A protein face made of β-strands and their connecting loops poses a mixed chemical problem: a partner must cover exposed nonpolar groups while replacing the water around neighbouring carboxylates and backbone amides. The site considered here, on argininosuccinate lyase from Rhodobacterales, is such a face. All structures and outcomes below are computed predictions, and none rests on a binding measurement.

The target sequence is: MKIELSALAALLAIAASGPAIAQERWVYVHNQGDLAIYTVQISHIDTPWPGPDLLGPTTIIQPGSYAFVEPRNHQDYCRFDVVIGYENGQDVTLWDLNLCELADIYVSESGATQVSY

The starting design, a 63-residue minibinder, is: MSKEERRALLEREYGIANARFSEKMAEYRSNPEDYGNEEVPIAPEIVELFMLMKSIFREIMAL

Here is the predicted structure of the unmutated complex.
Amino acid sequence: MKIELSALAALLAIAASGPAIAQERWVYVHNQGDLAIYTVQISHIDTPWPGPDLLGPTTIIQPGSYAFVEPRNHQDYCRFDVVIGYENGQDVTLWDLNLCELADIYVSESGATQVSY
Amino acid sequence: MSKEERRALLEREYGIANARFSEKMAEYRSNPEDYGNEEVPIAPEIVELFMLMKSIFREIMAL
């Protein structure tokens, strides 16, 4: 049980602390799968491509780990699409996430997703 | 067509598009001249597939 992150129990979202809306579109991406995450791309919902890789060429997210990312062109936007690229070439896309409100994304290569605010 | 049948059709089409998208993204990511280089235009097929997947998702959510 993730008591130190204390939020909703089970597979429900873990409540994020602090007012993310006011200042930042920062988000923690947690790898709950068995494959390493090689890329994280974030783009506004009206952008026709997934945006640049926010992990860069040398950073990966191992199973059970996490990384902190922020969209490059966030201006006053809150609604973004997130593309997670895995070591085996699979991509999972999380559509229309409110990055002004949520703080954590928990994702696996199966597409199973949980968020916390 | 029923909502259930339409959803199943859209989910199948999404899976096909996503598989092709992943194939093209892997090609893009493996090319050191293009990967992460904002001066190089993203391949038109990647843009087309991304927009297709987005449009399918939006149609599913509208059911």

From the binder's first helix, Y14 meets target W95, while N18, F21, S22 and R29 gather around target D91. A loop leads to the second helix, which lies against target W95 and the target loop from I45 to P50. Each mutant is made from, and compared with, the template, meaning the best design so far.

R29H/K54P ranks far lower than the starting design. H29 still touches target T39 but loses the arginine's hydrogen bonds to target T39 and Q41 and its salt bridge to D91. P54 gives up the lysine's salt bridge to target D81 and its bonds to the backbone of target I45 and T47. Proline may also distort the second helix.

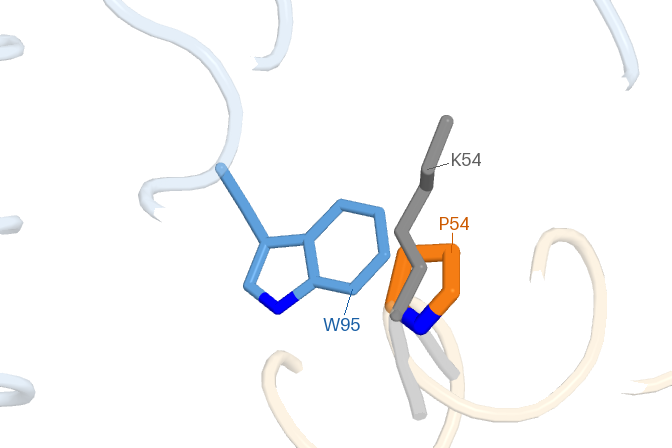
K54P beside target W95, with the old side chain in gray, the new in orange and the target in blue. In every panel, a dashed line is a polar contact in that particular model; the description keeps to bonds found in a majority of the models.

R29H/M51Q ranks about level with the template. Position 29 loses the same polar contacts, and Q51 rests on target P48 as methionine does. The arginine's network thus seems dispensable here, which points to K54P as the likelier cause of the previous fall.

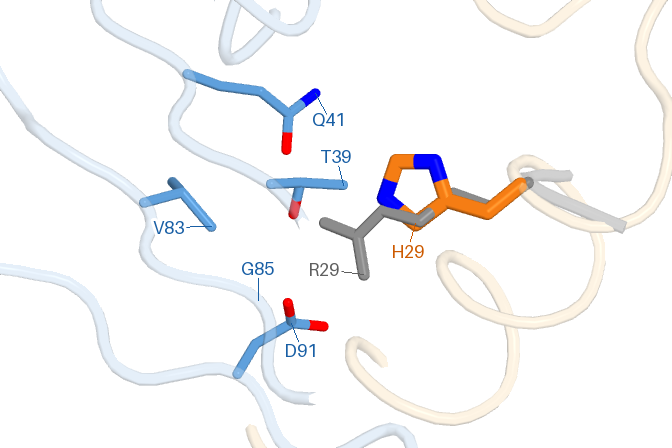
R29H near target T39, Q41 and D91.

I42V/A43G ranks higher and becomes the template. At the start of the second helix, the smaller V42 still touches target W49, and position 43 has no lasting contact before or after. In the binder's loop, E38 gains a salt bridge to target R72, perhaps because the mutations let that loop settle differently.

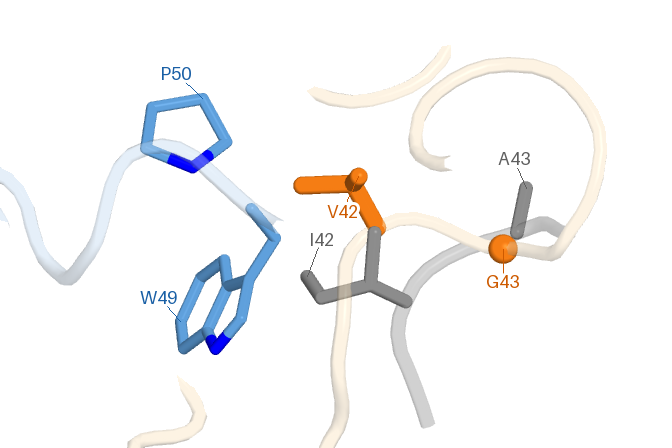
I42V/A43G beside target W49 and P50.

With F21V/F57K, the design ranks far lower. In the template, F21 covers target P50 and D91, and F57 leans on target W95. The mutant cannot be placed reliably on the target, so its contacts are unknown, though the loss of both aromatic surfaces is a plausible cause.

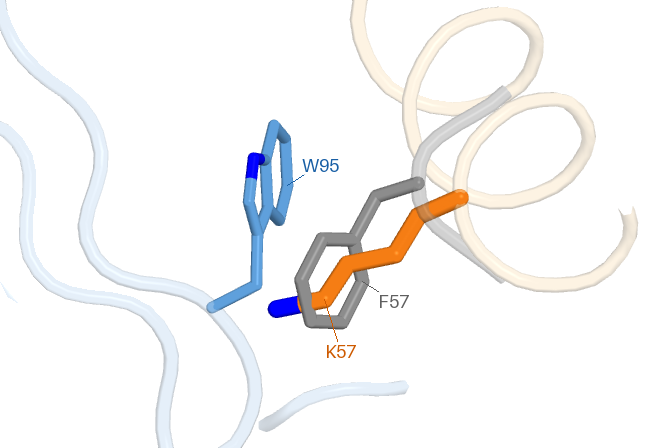
F57K near target W95, with the mutant laid onto the template's pose.

V40S/V42I leaves the ranking essentially unchanged, and the template stays. Loop position 40 makes no stable contact as either residue. I42 lacks the valine's contact with target W49, but binder Y28, I46 and V47 now reach that ring, possibly offsetting this and the loss of contacts with target D53 and R72.

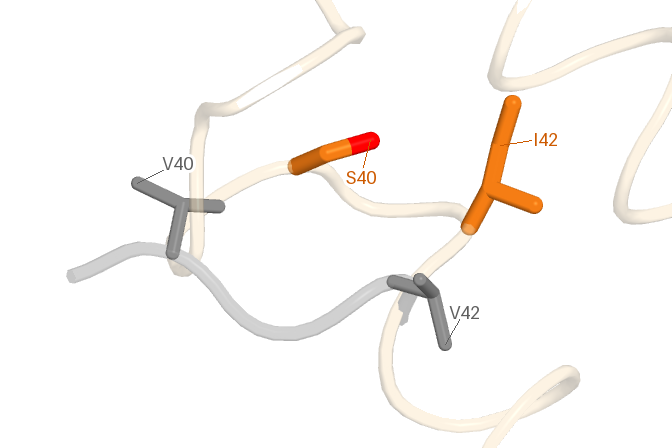
V40S/V42I, with the template laid onto the new pose and no target residue near enough to draw.

Y14M/M53I ranks far lower. Y14 both lies against target W95 and hydrogen-bonds to it, whereas M14 has no steady partner; I53 retains the methionine's contact with that tryptophan. Binder N18 and S22 also lose their bonds to the backbone of target D91, suggesting that the first helix is less well seated.

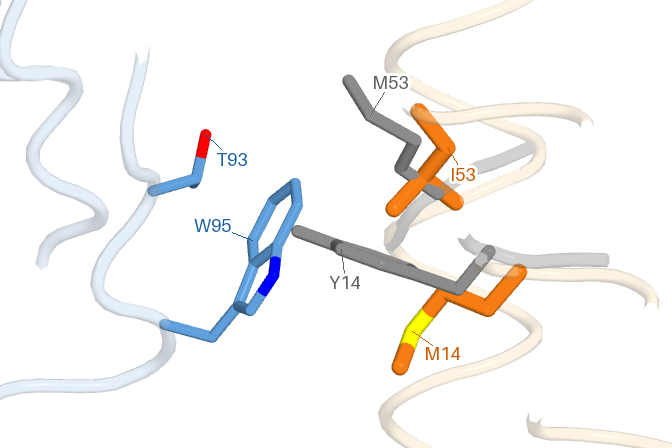
Y14M/M53I with target T93 and W95.

The S22Y/V42Y mutant ranks lower. Y42 adds hydrogen bonds to target Q41 and the G51 backbone while covering W49 and P50. Y22, however, lies on target G89 and Q90 in place of the serine's bonds to the backbone and side chain of D91. Those short-range bonds may be worth more than the added surface.

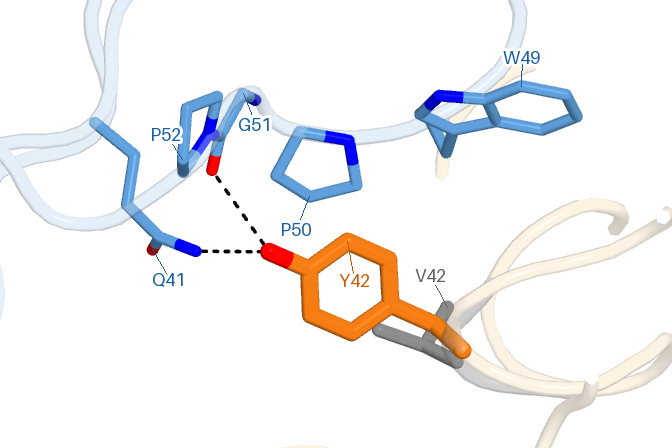
V42Y among target Q41, W49, P50 and G51, with the template laid onto the new pose.

F21N/F50L ranks far lower. Binder F50 spans target P48, W49, P50, V83 and W95, of which leucine reaches only P50 and W95, and N21 merely grazes target D91. The whole binder shifts, as might be expected if the two rings help fix its position.

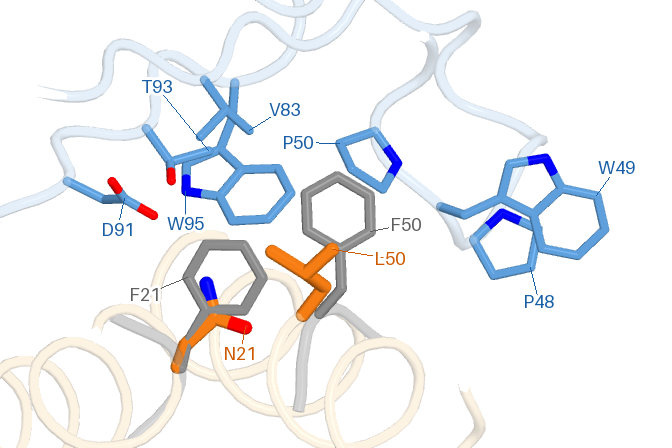
F21N/F50L facing target P48, W49, P50, V83, D91 and W95.

K54Q/F57M also ranks far lower. Q54 still hydrogen-bonds to target D81 and the I45 backbone, but the salt bridge and the bond to target T47 are gone. M57 remains on target W95. A neutral amide probably complements a carboxylate less well than lysine does, although the missing ring at 57 could contribute too.

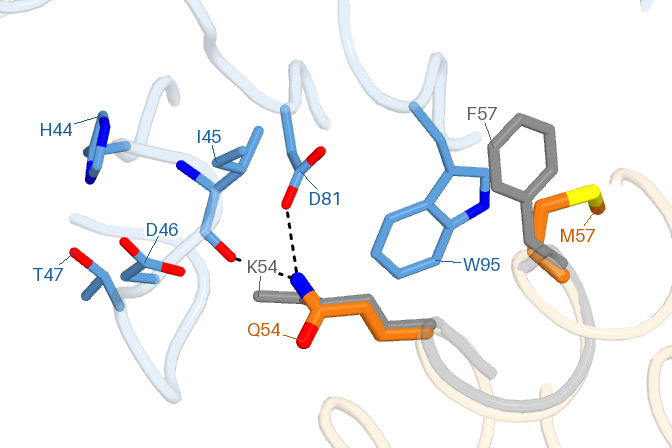
K54Q/F57M with target I45, T47, D81 and W95.

For M53K/F57W, the ranking is lower. Both positions stay on target W95, while K53 adds a hydrogen bond to target T93 and W57 reaches target D96. These contacts do not explain the decline; the cost of partly burying a lysine is one possibility.

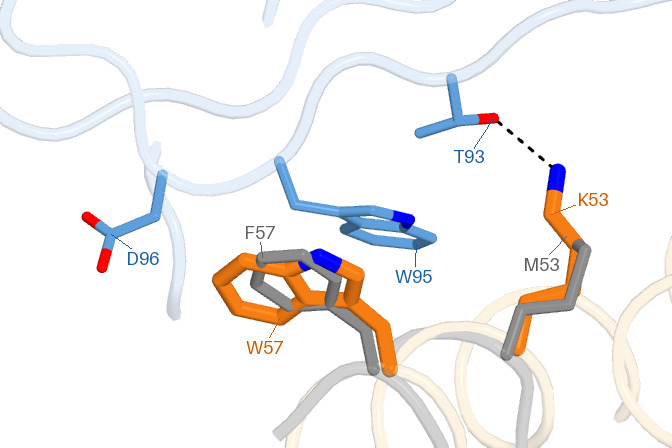
M53K/F57W beside target T93, W95 and D96.

F21V/E38F ranks far lower. V21 loses the phenylalanine's hold on target P50 and D91, and F38 trades the salt bridge with target R72 for packing against it and target P52. Either change could be costly, since valine is short and a poor helix former, and phenylalanine cannot balance a charge.

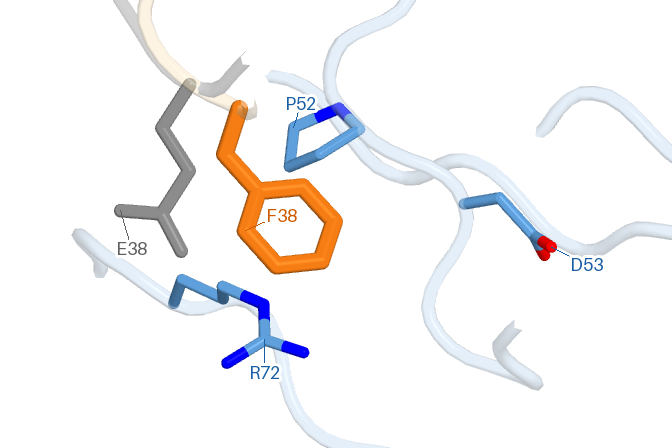
E38F near target P52, D53 and R72, with the template laid onto the new pose.

F21W/F57V likewise ranks far lower. The partners are unchanged, target P50 and D91 for W21 and target W95 for V57, so contacts alone give no explanation. Tryptophan may fit awkwardly, or valine may cover too little of the target's indole ring.

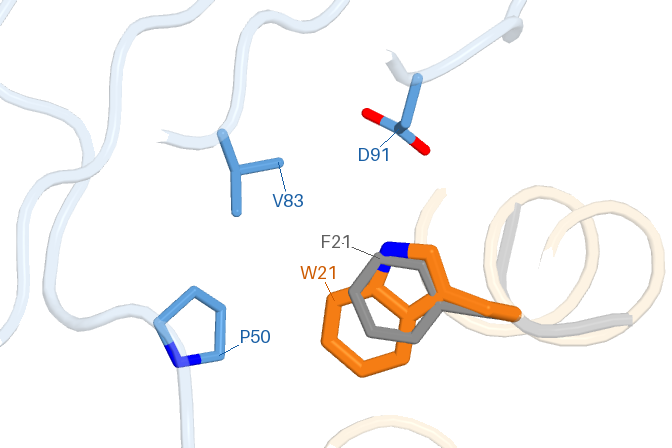
F21W against target P50, V83 and D91, with the template laid onto the new pose.

Y35Q/F50V ranks far below the template. In the binder's loop, Q35 loses the tyrosine's hydrogen bond and packing with target D53. V50 keeps target P48 and W95 but misses W49, P50 and V83. Nearby, binder K54 and R58 lose bonds to the backbone of target T47 and I45, respectively, so packing here may support the adjacent polar contacts.

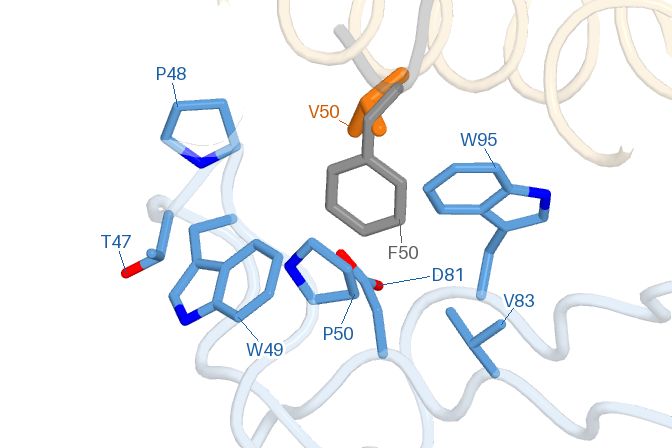
F50V among target P48, W49, P50, V83 and W95.

F50Y/K54Y ranks lower. Y50 preserves the phenylalanine's contacts and adds a hydrogen bond to target S43. Y54 still touches target W95 but forms none of the lysine's polar links, which makes it the more likely liability, though neither mutation is tested alone.

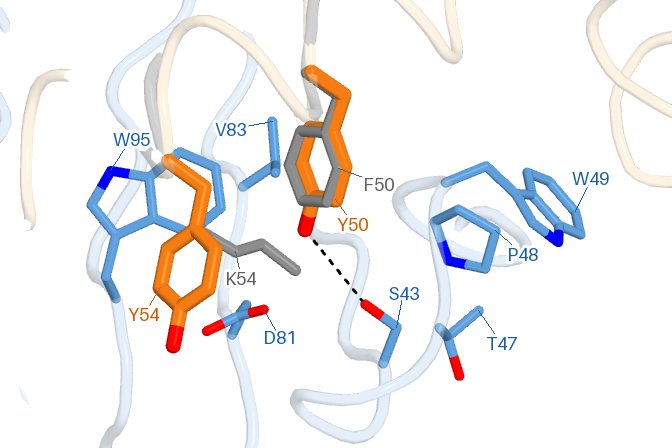
F50Y/K54Y with target S43, T47, D81 and W95, the template laid onto the new pose.

With R29L/K54Q, the design ranks far lower, and no dependable pose emerges. The mutations remove the positive charges that pair with target D91 and D81, presumably leaving this acidic face poorly matched.

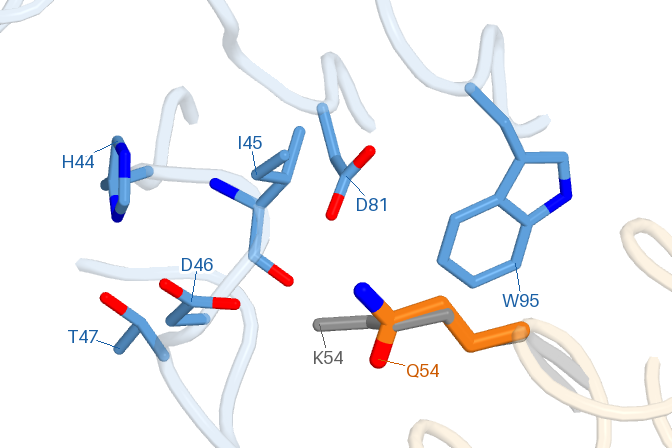
K54Q near target I45, T47, D81 and W95, with the mutant laid onto the template's pose.

M25Q/M51H ranks lower. Where M25 only brushes the target from the first helix, Q25 bonds to target Q41 and touches D91. Yet binder H51 and F50 both lose contact with target P48, and S22 loses its bond to the target D91 side chain. These losses apparently outweigh the gain.

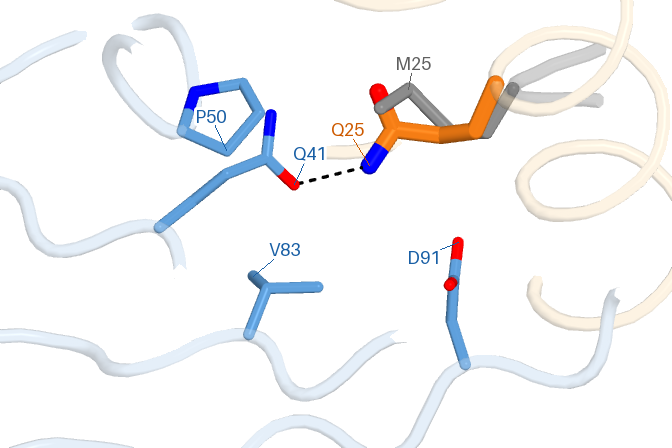
M25Q with target Q41, P50, V83 and D91.

G43A/P44L ranks higher and is carried forward as the template. The restored A43 touches target W49, which glycine does not, while position 44 has no steady contact as proline or leucine. Binder Y28 also settles on target W49, binder E38 hydrogen-bonds to it, and F21 reaches target V83, although contacts with target D53 and R72 lapse. The altered start of the helix may let the binder enclose that tryptophan more fully.

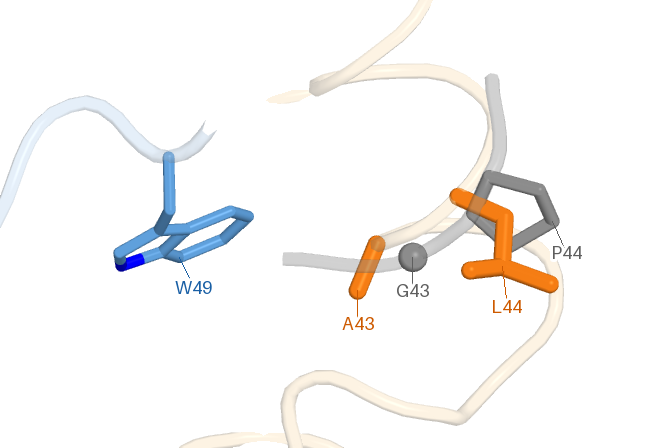
G43A/P44L beside target W49.

Against this template, F21L/E38R ranks lower. L21 maintains none of the ring's contacts with target P50, V83 and D91, and R38 lies on target W49 without the glutamate's hydrogen bond. Leucine may lack the necessary reach, and an arginine side chain cannot accept a bond from an indole NH.

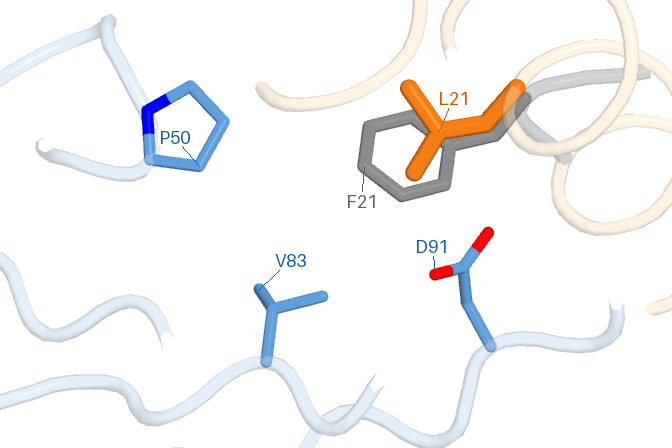
F21L facing target P50, V83 and D91.

S22L/R29Y ranks far lower. L22 touches target D91 but cannot reproduce the serine's hydrogen bonds to it and to the target G89 backbone. Y29 only skims target Q41 and W49, forfeiting the arginine's polar network. Since H29 is tolerated without that network, the lost serine or the bulk of the new residues is the likelier cause.

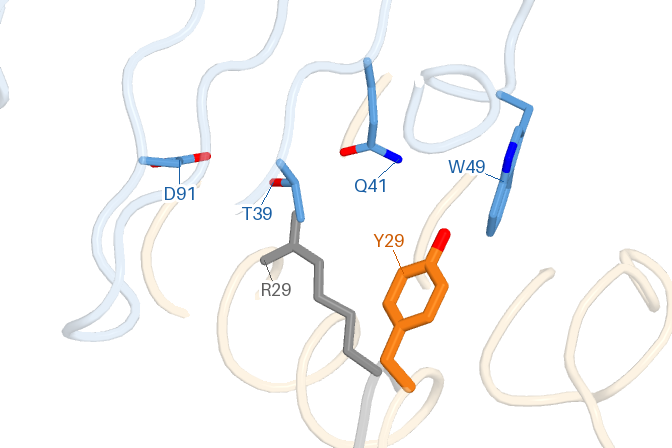
R29Y near target T39, Q41, W49 and D91.

The best design overall comes from I42V/A43G followed by G43A/P44L. Its net change is I42V/P44L, it ranks far higher than the start, and its interface is predicted with confidence.

Its sequence is: MSKEERRALLEREYGIANARFSEKMAEYRSNPEDYGNEEVPVALEIVELFMLMKSIFREIMAL

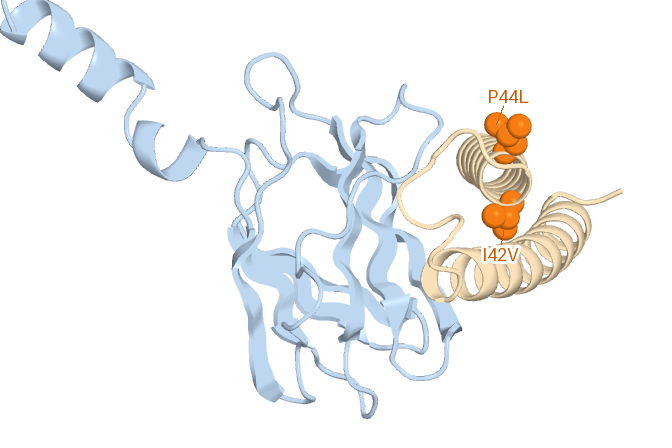
The final complex, with the target in pale blue, the binder in pale orange and the side chains changed from the start as orange spheres.

The predictions favor a binder that lays aromatic rings over this target's nonpolar surface: F50 across target W49, P50, V83 and W95, F21 over target P50, V83 and D91, and Y14 and F57, supported by M53, around target W95. Beside these they favor lysine at 54, pairing with target D81 and the nearby loop backbone, and a small hydroxyl side chain at 22 for target D91. Target W49 is best surrounded, with binder Y28, A43, I46 and V47 supplying packing and E38 a hydrogen bond.

Because the mutations come in pairs, these assignments remain inferences. Binder positions 29, 40, 42 and 51 tolerate some substitutions. The changes to avoid, on the predicted evidence, are shrinking the aromatic residues, enlarging 21 or 57 to tryptophan, removing the charge at 54 and adding bulk at 22, even when new contacts appear elsewhere.